User: The target is a bacterial GAF domain-containing protein: MPDSLLPAVQTALHKDVAPAAAFNAVLQLVGEYLRADRCFLYVRDPAAGRGRIAFCWRHTAAIPDPRHDWQDDTTDLPRQDPLFRAALAARPSVYVEDVETAPPTVLNRAFEHETFGHRALIHAHITENGQLWGILQPCLFGVPRVWMPAEHAAVESVLPLLLPVVQQYMHTVSTQAGAV
The starting design is a 94-residue minibinder: DPDEEEVAAEGPELQRNRGKGAIYERIGRERGDPEMVRLAERFAELRRESIDEGVRQARDEDATPEERARQRELRRALMRALRETLAALERRAR

Modelled complex:
Amino acid sequence: MPDSLLPAVQTALHKDVAPAAAFNAVLQLVGEYLRADRCFLYVRDPAAGRGRIAFCWRHTAAIPDPRHDWQDDTTDLPRQDPLFRAALAARPSVYVEDVETAPPTVLNRAFEHETFGHRALIHAHITENGQLWGILQPCLFGVPRVWMPAEHAAVESVLPLLLPVVQQYMHTVSTQAGAV
Amino acid sequence: DPDEEEVAAEGPELQRNRGKGAIYERIGRERGDPEMVRLAERFAELRRESIDEGVRQARDEDATPEERARQRELRRALMRALRETLAALERRAR
């Protein structure tokens, strides 16, 4: 079951599937593969410096849905959120085993508690040419998690497949919204 | 399933309350009101506990009917305390 994430994701991202439906399918596949509680996708237009958590899979409705409206990343968010700052800098994905013990150089514990509530997470960066297009974020509540090498490899293999679909989606929504 | 419906209703309430602890804590510090700060911190703790308990219970797919009844009462107690703390914050902020 968990051994075949990449082929299932490739199928879900088939060109005849609308990006929104494809994202929802991929989030479920990743969430189930990792046995996560929640998996969301933050999408971003690097030219505009705007993004949102637009898609979210939750194992159960008890889990908070963090989706929100479009936000500029020139606001207070990069100052409060070292994980988001790492993503904006197109640094490698961050694998957080335990929010309660992570160094303050990695994350802001108070911010994570108030904003997301997760205990363990992967902050996976979808980047191209030094620019952030999205963040794939599976997580767990209430328990820490050691992210195994196979889980690292699986998540990292999905990011390049998501990149062009995120770009297509952002082009579509920017055109409809009359973005500058 | 009534337990699933009750849990589903709690999630949206908890989401609507995201960030209120930090807001009231900031207001309390600006006013020099340590009781408001204490209530704000308590509110944030109760919200986190409510989310964690809901997730823990969702993972417990083999719970007996008696265990589910106890789980339901625990969620209700946490949500009640959360609502009471928010009401106290709102009253004090007026």
Where do they meet?

Model: Mostly along target loops. From the binder's first helix, V7 touches target A62, and Q15 touches target P64 and D65. Binder R18 rests on target T115. From the third helix, I51, V55 and A58 cover target T60, I63, P64 and F141, while R59 forms a salt bridge with target D37. Every structure and outcome discussed here is computed rather than measured.

User: Each round mutates the current lead, initially the starting binder. How does I51A+E61I fare?

Model: I51 sits against target P64 and F141, while E61 has no steady partner. The pair is predicted to weaken binding. No reliable pose emerges; alanine may leave a hydrophobic gap, though neither mutation is tested alone.

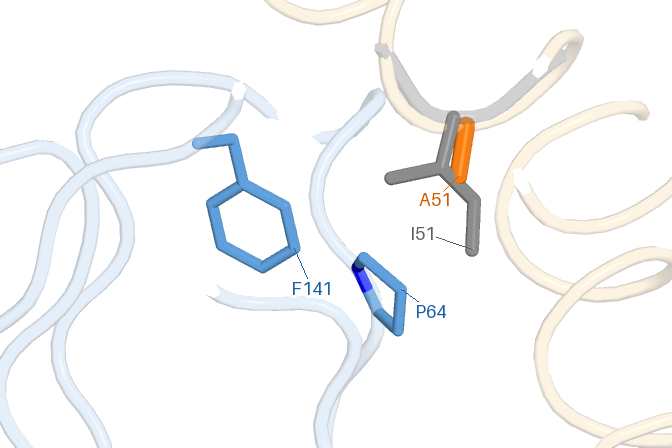
I51A overlaid on the earlier pose near target P64 and F141, with the old side chain gray, the new orange and target residues blue. Here and below, any dashes link polar atoms that lie close in one sampled model; the discussion ignores those that don't recur across predictions.

User: What about D52N?

Model: D52 grazes target F141 and G142. The mutation is predicted to improve binding and joins the current lead. N52 adds only a light touch on target G117, so the benefit may come from removing a charge beside a nonpolar patch.

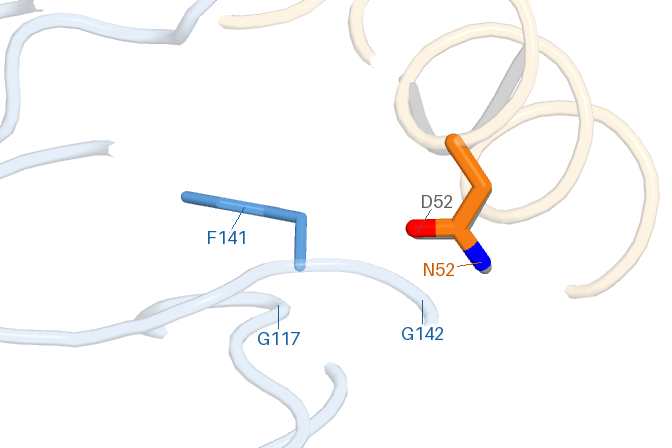
D52N beside target G117, F141 and G142.

User: And A58M+R59L?

Model: A58 rests on target T60, and R59 pairs with target D37. This variant is far inferior by the score and cannot be placed confidently. Leucine cannot keep the salt bridge, and methionine may crowd the target loop.

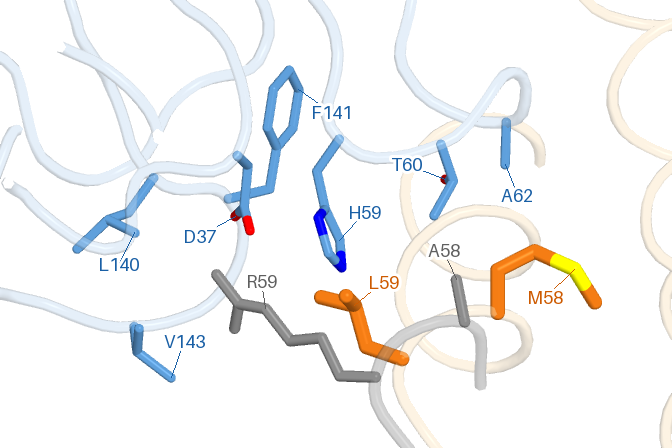
A58M+R59L near target D37, H59, T60 and F141.

User: What does A22R+I51L do?

Model: A22 brushes target E114, and I51 lies on target P64 and F141. The pair is predicted to impair binding severely, leaving no dependable pose. Leucine's different branching or arginine's bulk could be responsible.

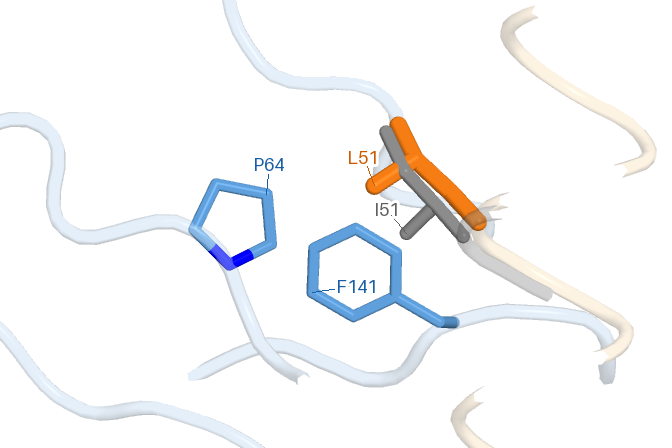
I51L beside target P64 and F141.

User: How about R59Y?

Model: R59 supplies the salt bridge to target D37. Tyrosine is expected to hurt. The pose becomes uncertain, plausibly because a neutral ring cannot replace the charge pairing.

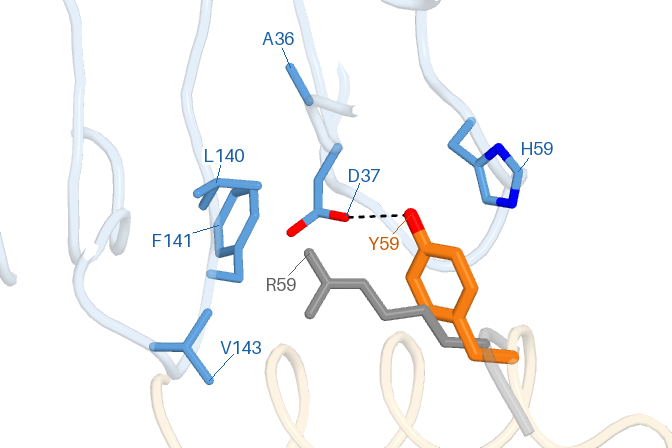
R59Y near target A36, D37, H59 and F141.

User: What happens with N52V+A58T?

Model: N52 lightly touches target G117, F141 and G142, and A58 meets target T60. The pair is predicted to be harmless but no better, so the current lead stays. V52 settles against target F141 and G142, and T58 hydrogen-bonds to target T60. Binder A22 and R59 also gain contacts, so the contacts alone do not explain the tie.

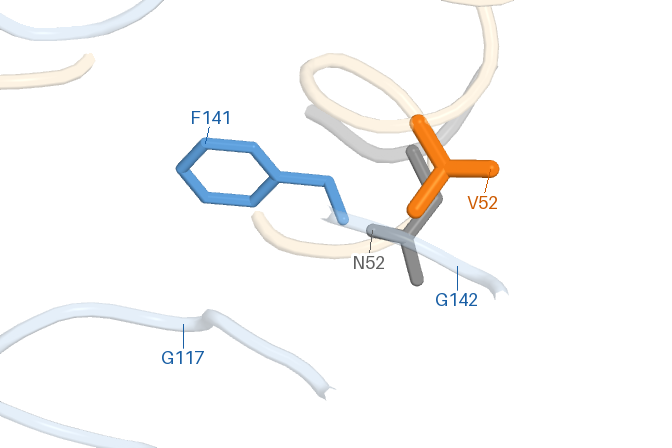
N52V beside target G117, F141 and G142.

User: And G54W?

Model: G54 just reaches target A62. The mutation is predicted to weaken binding. No convincing pose remains, suggesting too little room for tryptophan between helix and loop.

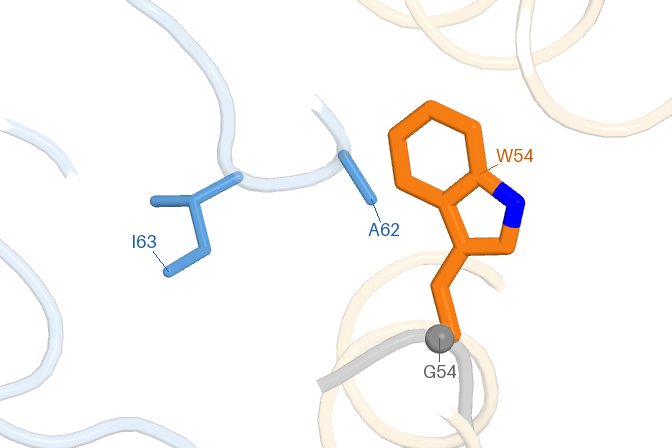
G54W near target A62 and I63.

User: How does V7A+P12A compare?

Model: In the current lead, neither residue holds a steady target contact. The pair is predicted to strengthen binding greatly, and both are carried forward. A7 nestles against target A62, while A12 has no lasting partner. Binder A22, N52 and V55 gain packing against target E114, G142 and D37, respectively. Replacing proline may regularize the first helix, and a smaller residue 7 may let it sit closer, but their shares are unknown.

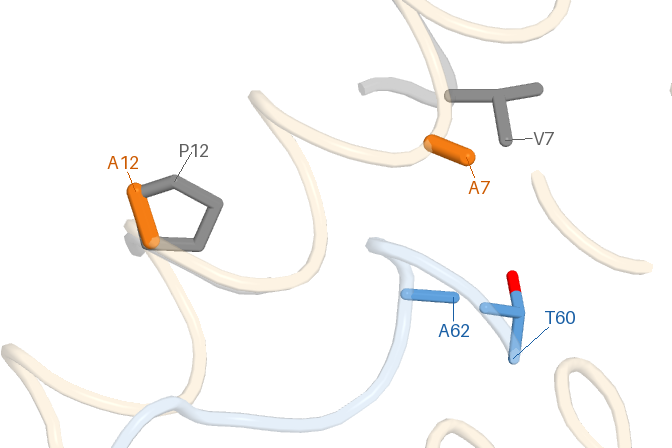
V7A+P12A with target T60 and A62.

User: What about R47Q+R59V?

Model: R47 skims target P64 and H113. R59 now bridges to target D37, leans on target H59 and hydrogen-bonds to the target backbone at R35 and A36. The pair is predicted to be very harmful. There is no trustworthy pose, probably because valine cannot sustain that polar network, although R47Q may contribute.

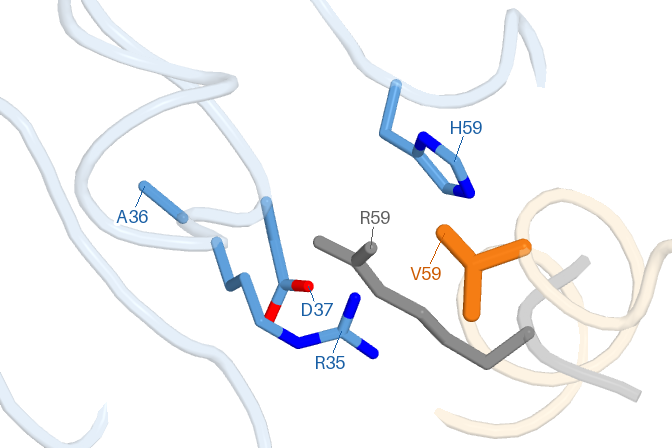
R59V overlaid on the earlier pose near target R35, A36, D37 and H59.

User: And Q15F+A22Q?

Model: Q15 lies along target P64 and D65, and A22 against target E114. The variant is far inferior by the score, with its placement unresolved. Both replacements are larger, so either could disrupt a close fit.

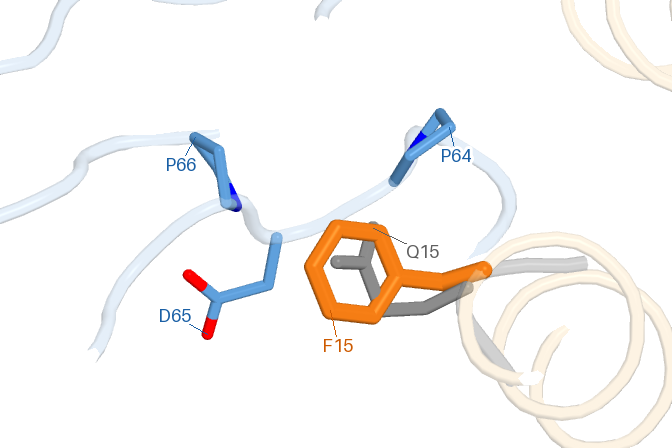
Q15F beside target P64, D65 and P66.

User: What does A7K+G11A do?

Model: A7 contacts target A62, and G11 skirts the target loop from A61 to P64. The pair is predicted to impair binding. K7 finds no steady partner, and A11 brushes only target A61 and A62. Despite some gains elsewhere, binder Q15 loses target P64, R18 loses target T115, and N52 loses a hydrogen bond to target G142. Added bulk near the loop may shift the whole binder.

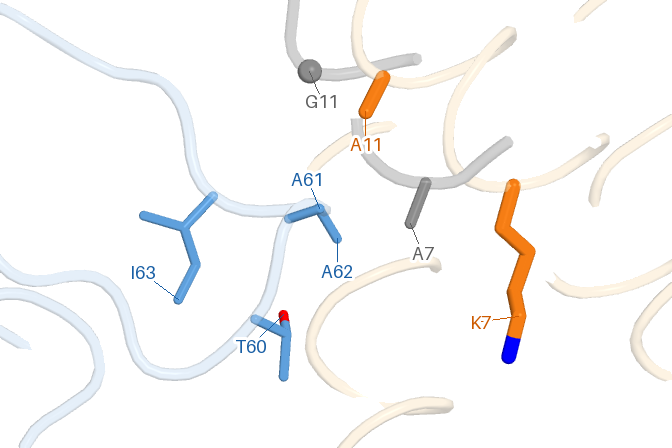
A7K+G11A near target T60, A61, A62 and I63.

User: How does R59Y fare in this background?

Model: R59 engages target R35, A36, D37 and H59. The mutation is expected to hurt. Y59 hydrogen-bonds to target D37 and still meets target H59, but the salt bridge and backbone bonds disappear, which likely explains the cost. Binder N52 also loses its packing against target G142.

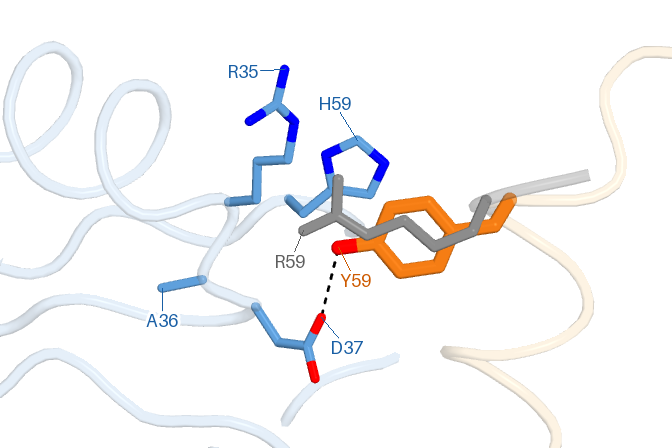
R59Y beside target R35, A36, D37 and H59.

User: What about E10M+E25L?

Model: Neither glutamate contacts the target consistently. The pair is superior by the score and enters the current lead. M10 reaches target A62, while L25 has no stable contact. The new nonpolar packing may help, as may removing two negative charges near a site with several acidic residues; this round cannot separate the mutations.

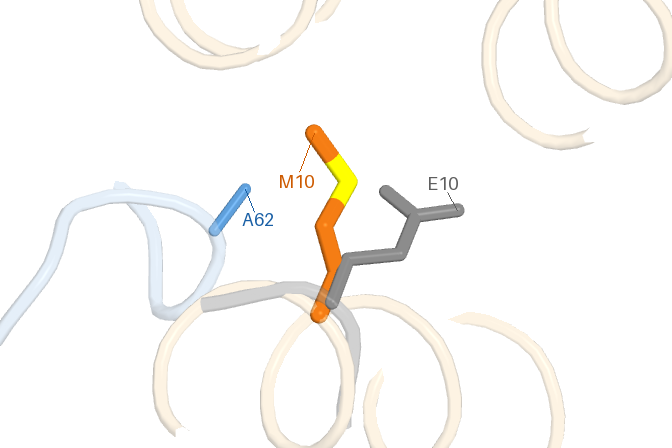
E10M beside target A62.

User: And A7F+I51V?

Model: A7 fits against target A61 and A62, and I51 against target P64 and F141. The pair is predicted to weaken binding sharply. V51 keeps both partners, while F7 keeps only target A62. Binder M10 loses that same alanine, R18 moves from target T115 to P66, and N52 loses its bond to target G142, though Q15 gains one to target D65. The ring may displace the first helix, or valine may fill its patch less well.

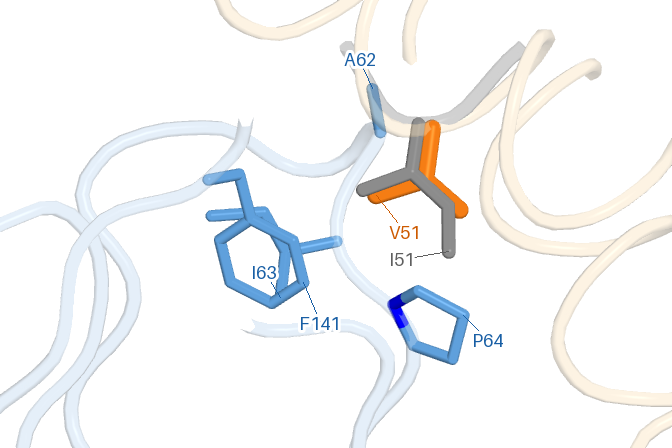
I51V near target A62, I63, P64 and F141.

User: What happens with Q15Y?

Model: Q15 rests on target P64 and D65. Tyrosine is predicted to be very harmful. It lies against target D65 and P66 and hydrogen-bonds to the backbone of target R67. Binder R48 gains target H113, while R18 loses target T115. The ring seems to pull the interface into a less favorable arrangement despite its new contacts.

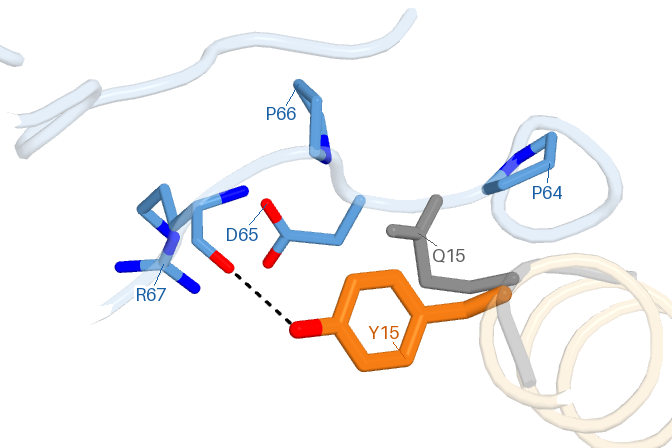
Q15Y beside target P64, D65, P66 and R67.

User: How about G21K?

Model: G21 makes glancing contact with target E114. The mutation is predicted to leave binding about unchanged and is not kept. K21 lies against that glutamate without a salt bridge, perhaps gaining too little to pay for restraining a flexible side chain.

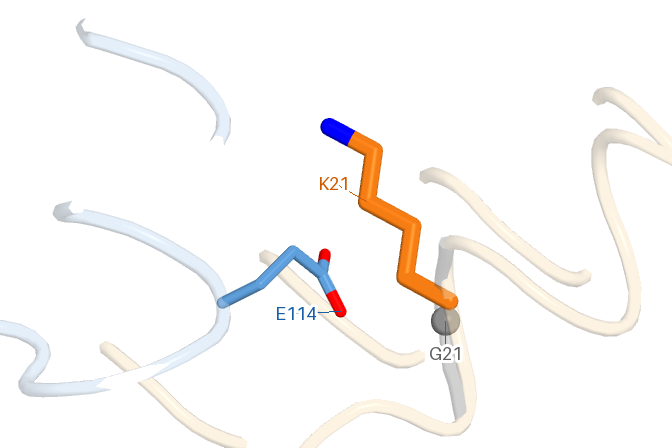
G21K beside target E114.

User: And R59Y on the current lead?

Model: R59 holds target D37, H59 and the A36 backbone. The variant is again inferior by the score. Y59 touches target H59 and hydrogen-bonds to target D37, apparently a poor substitute for arginine's charge and backbone bond.

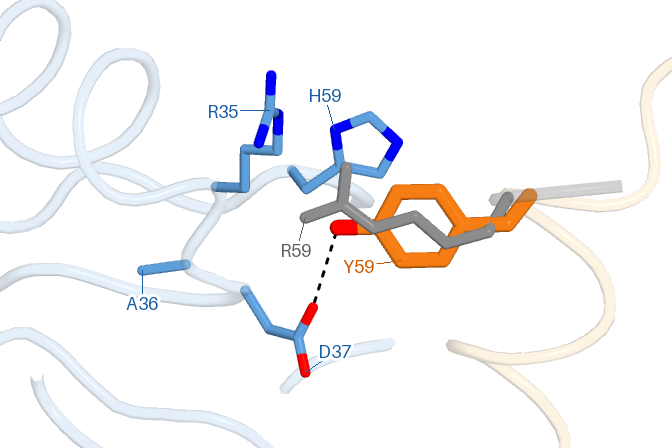
R59Y near target R35, A36, D37 and H59.

User: Which design comes out best overall?

Model: The one carrying V7A+E10M+P12A+E25L+D52N. It is far superior to the start by the score, with a confidently predicted interface. Its sequence is: DPDEEEAAAMGAELQRNRGKGAIYLRIGRERGDPEMVRLAERFAELRRESINEGVRQARDEDATPEERARQRELRRALMRALRETLAALERRAR

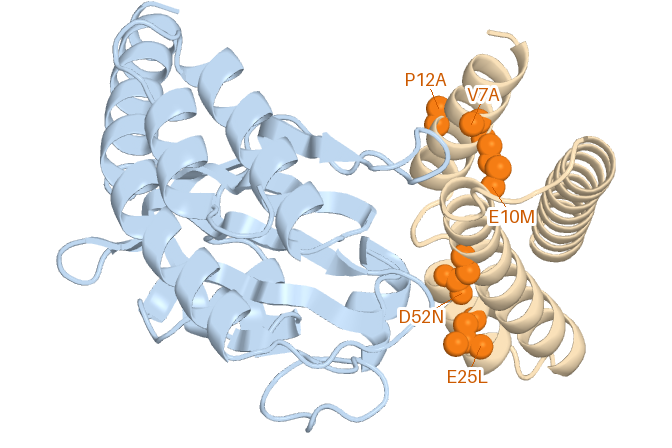
The final complex, with the target pale blue, the binder pale orange and side chains that differ from the start as orange spheres.

User: What does this target want from a binder?

Model: The predictions favor arginine at binder position 59, pairing with target D37 and bonding to the nearby backbone. Beside it, they favor hydrophobic I51 and V55 over target I63, P64 and F141, a neutral residue at 52 near target G142, and a small one at 58 against target T60.

On the binder's first helix, they favor small residues at 7 and 11, methionine at 10 by target A62, alanine over proline at 12, and glutamine at 15 along target P64 and D65. Binder R18 and A22 complete the interface at target T115 and E114. Several of these preferences rest on paired mutations, and R18 and V55 on modelled contacts alone.

The predictions argue against losing the charge at binder position 59, putting aromatics at 15 or 54 and, less certainly, enlarging residue 7 or replacing I51. Extra contacts are not enough to improve predicted binding, especially when they displace existing ones.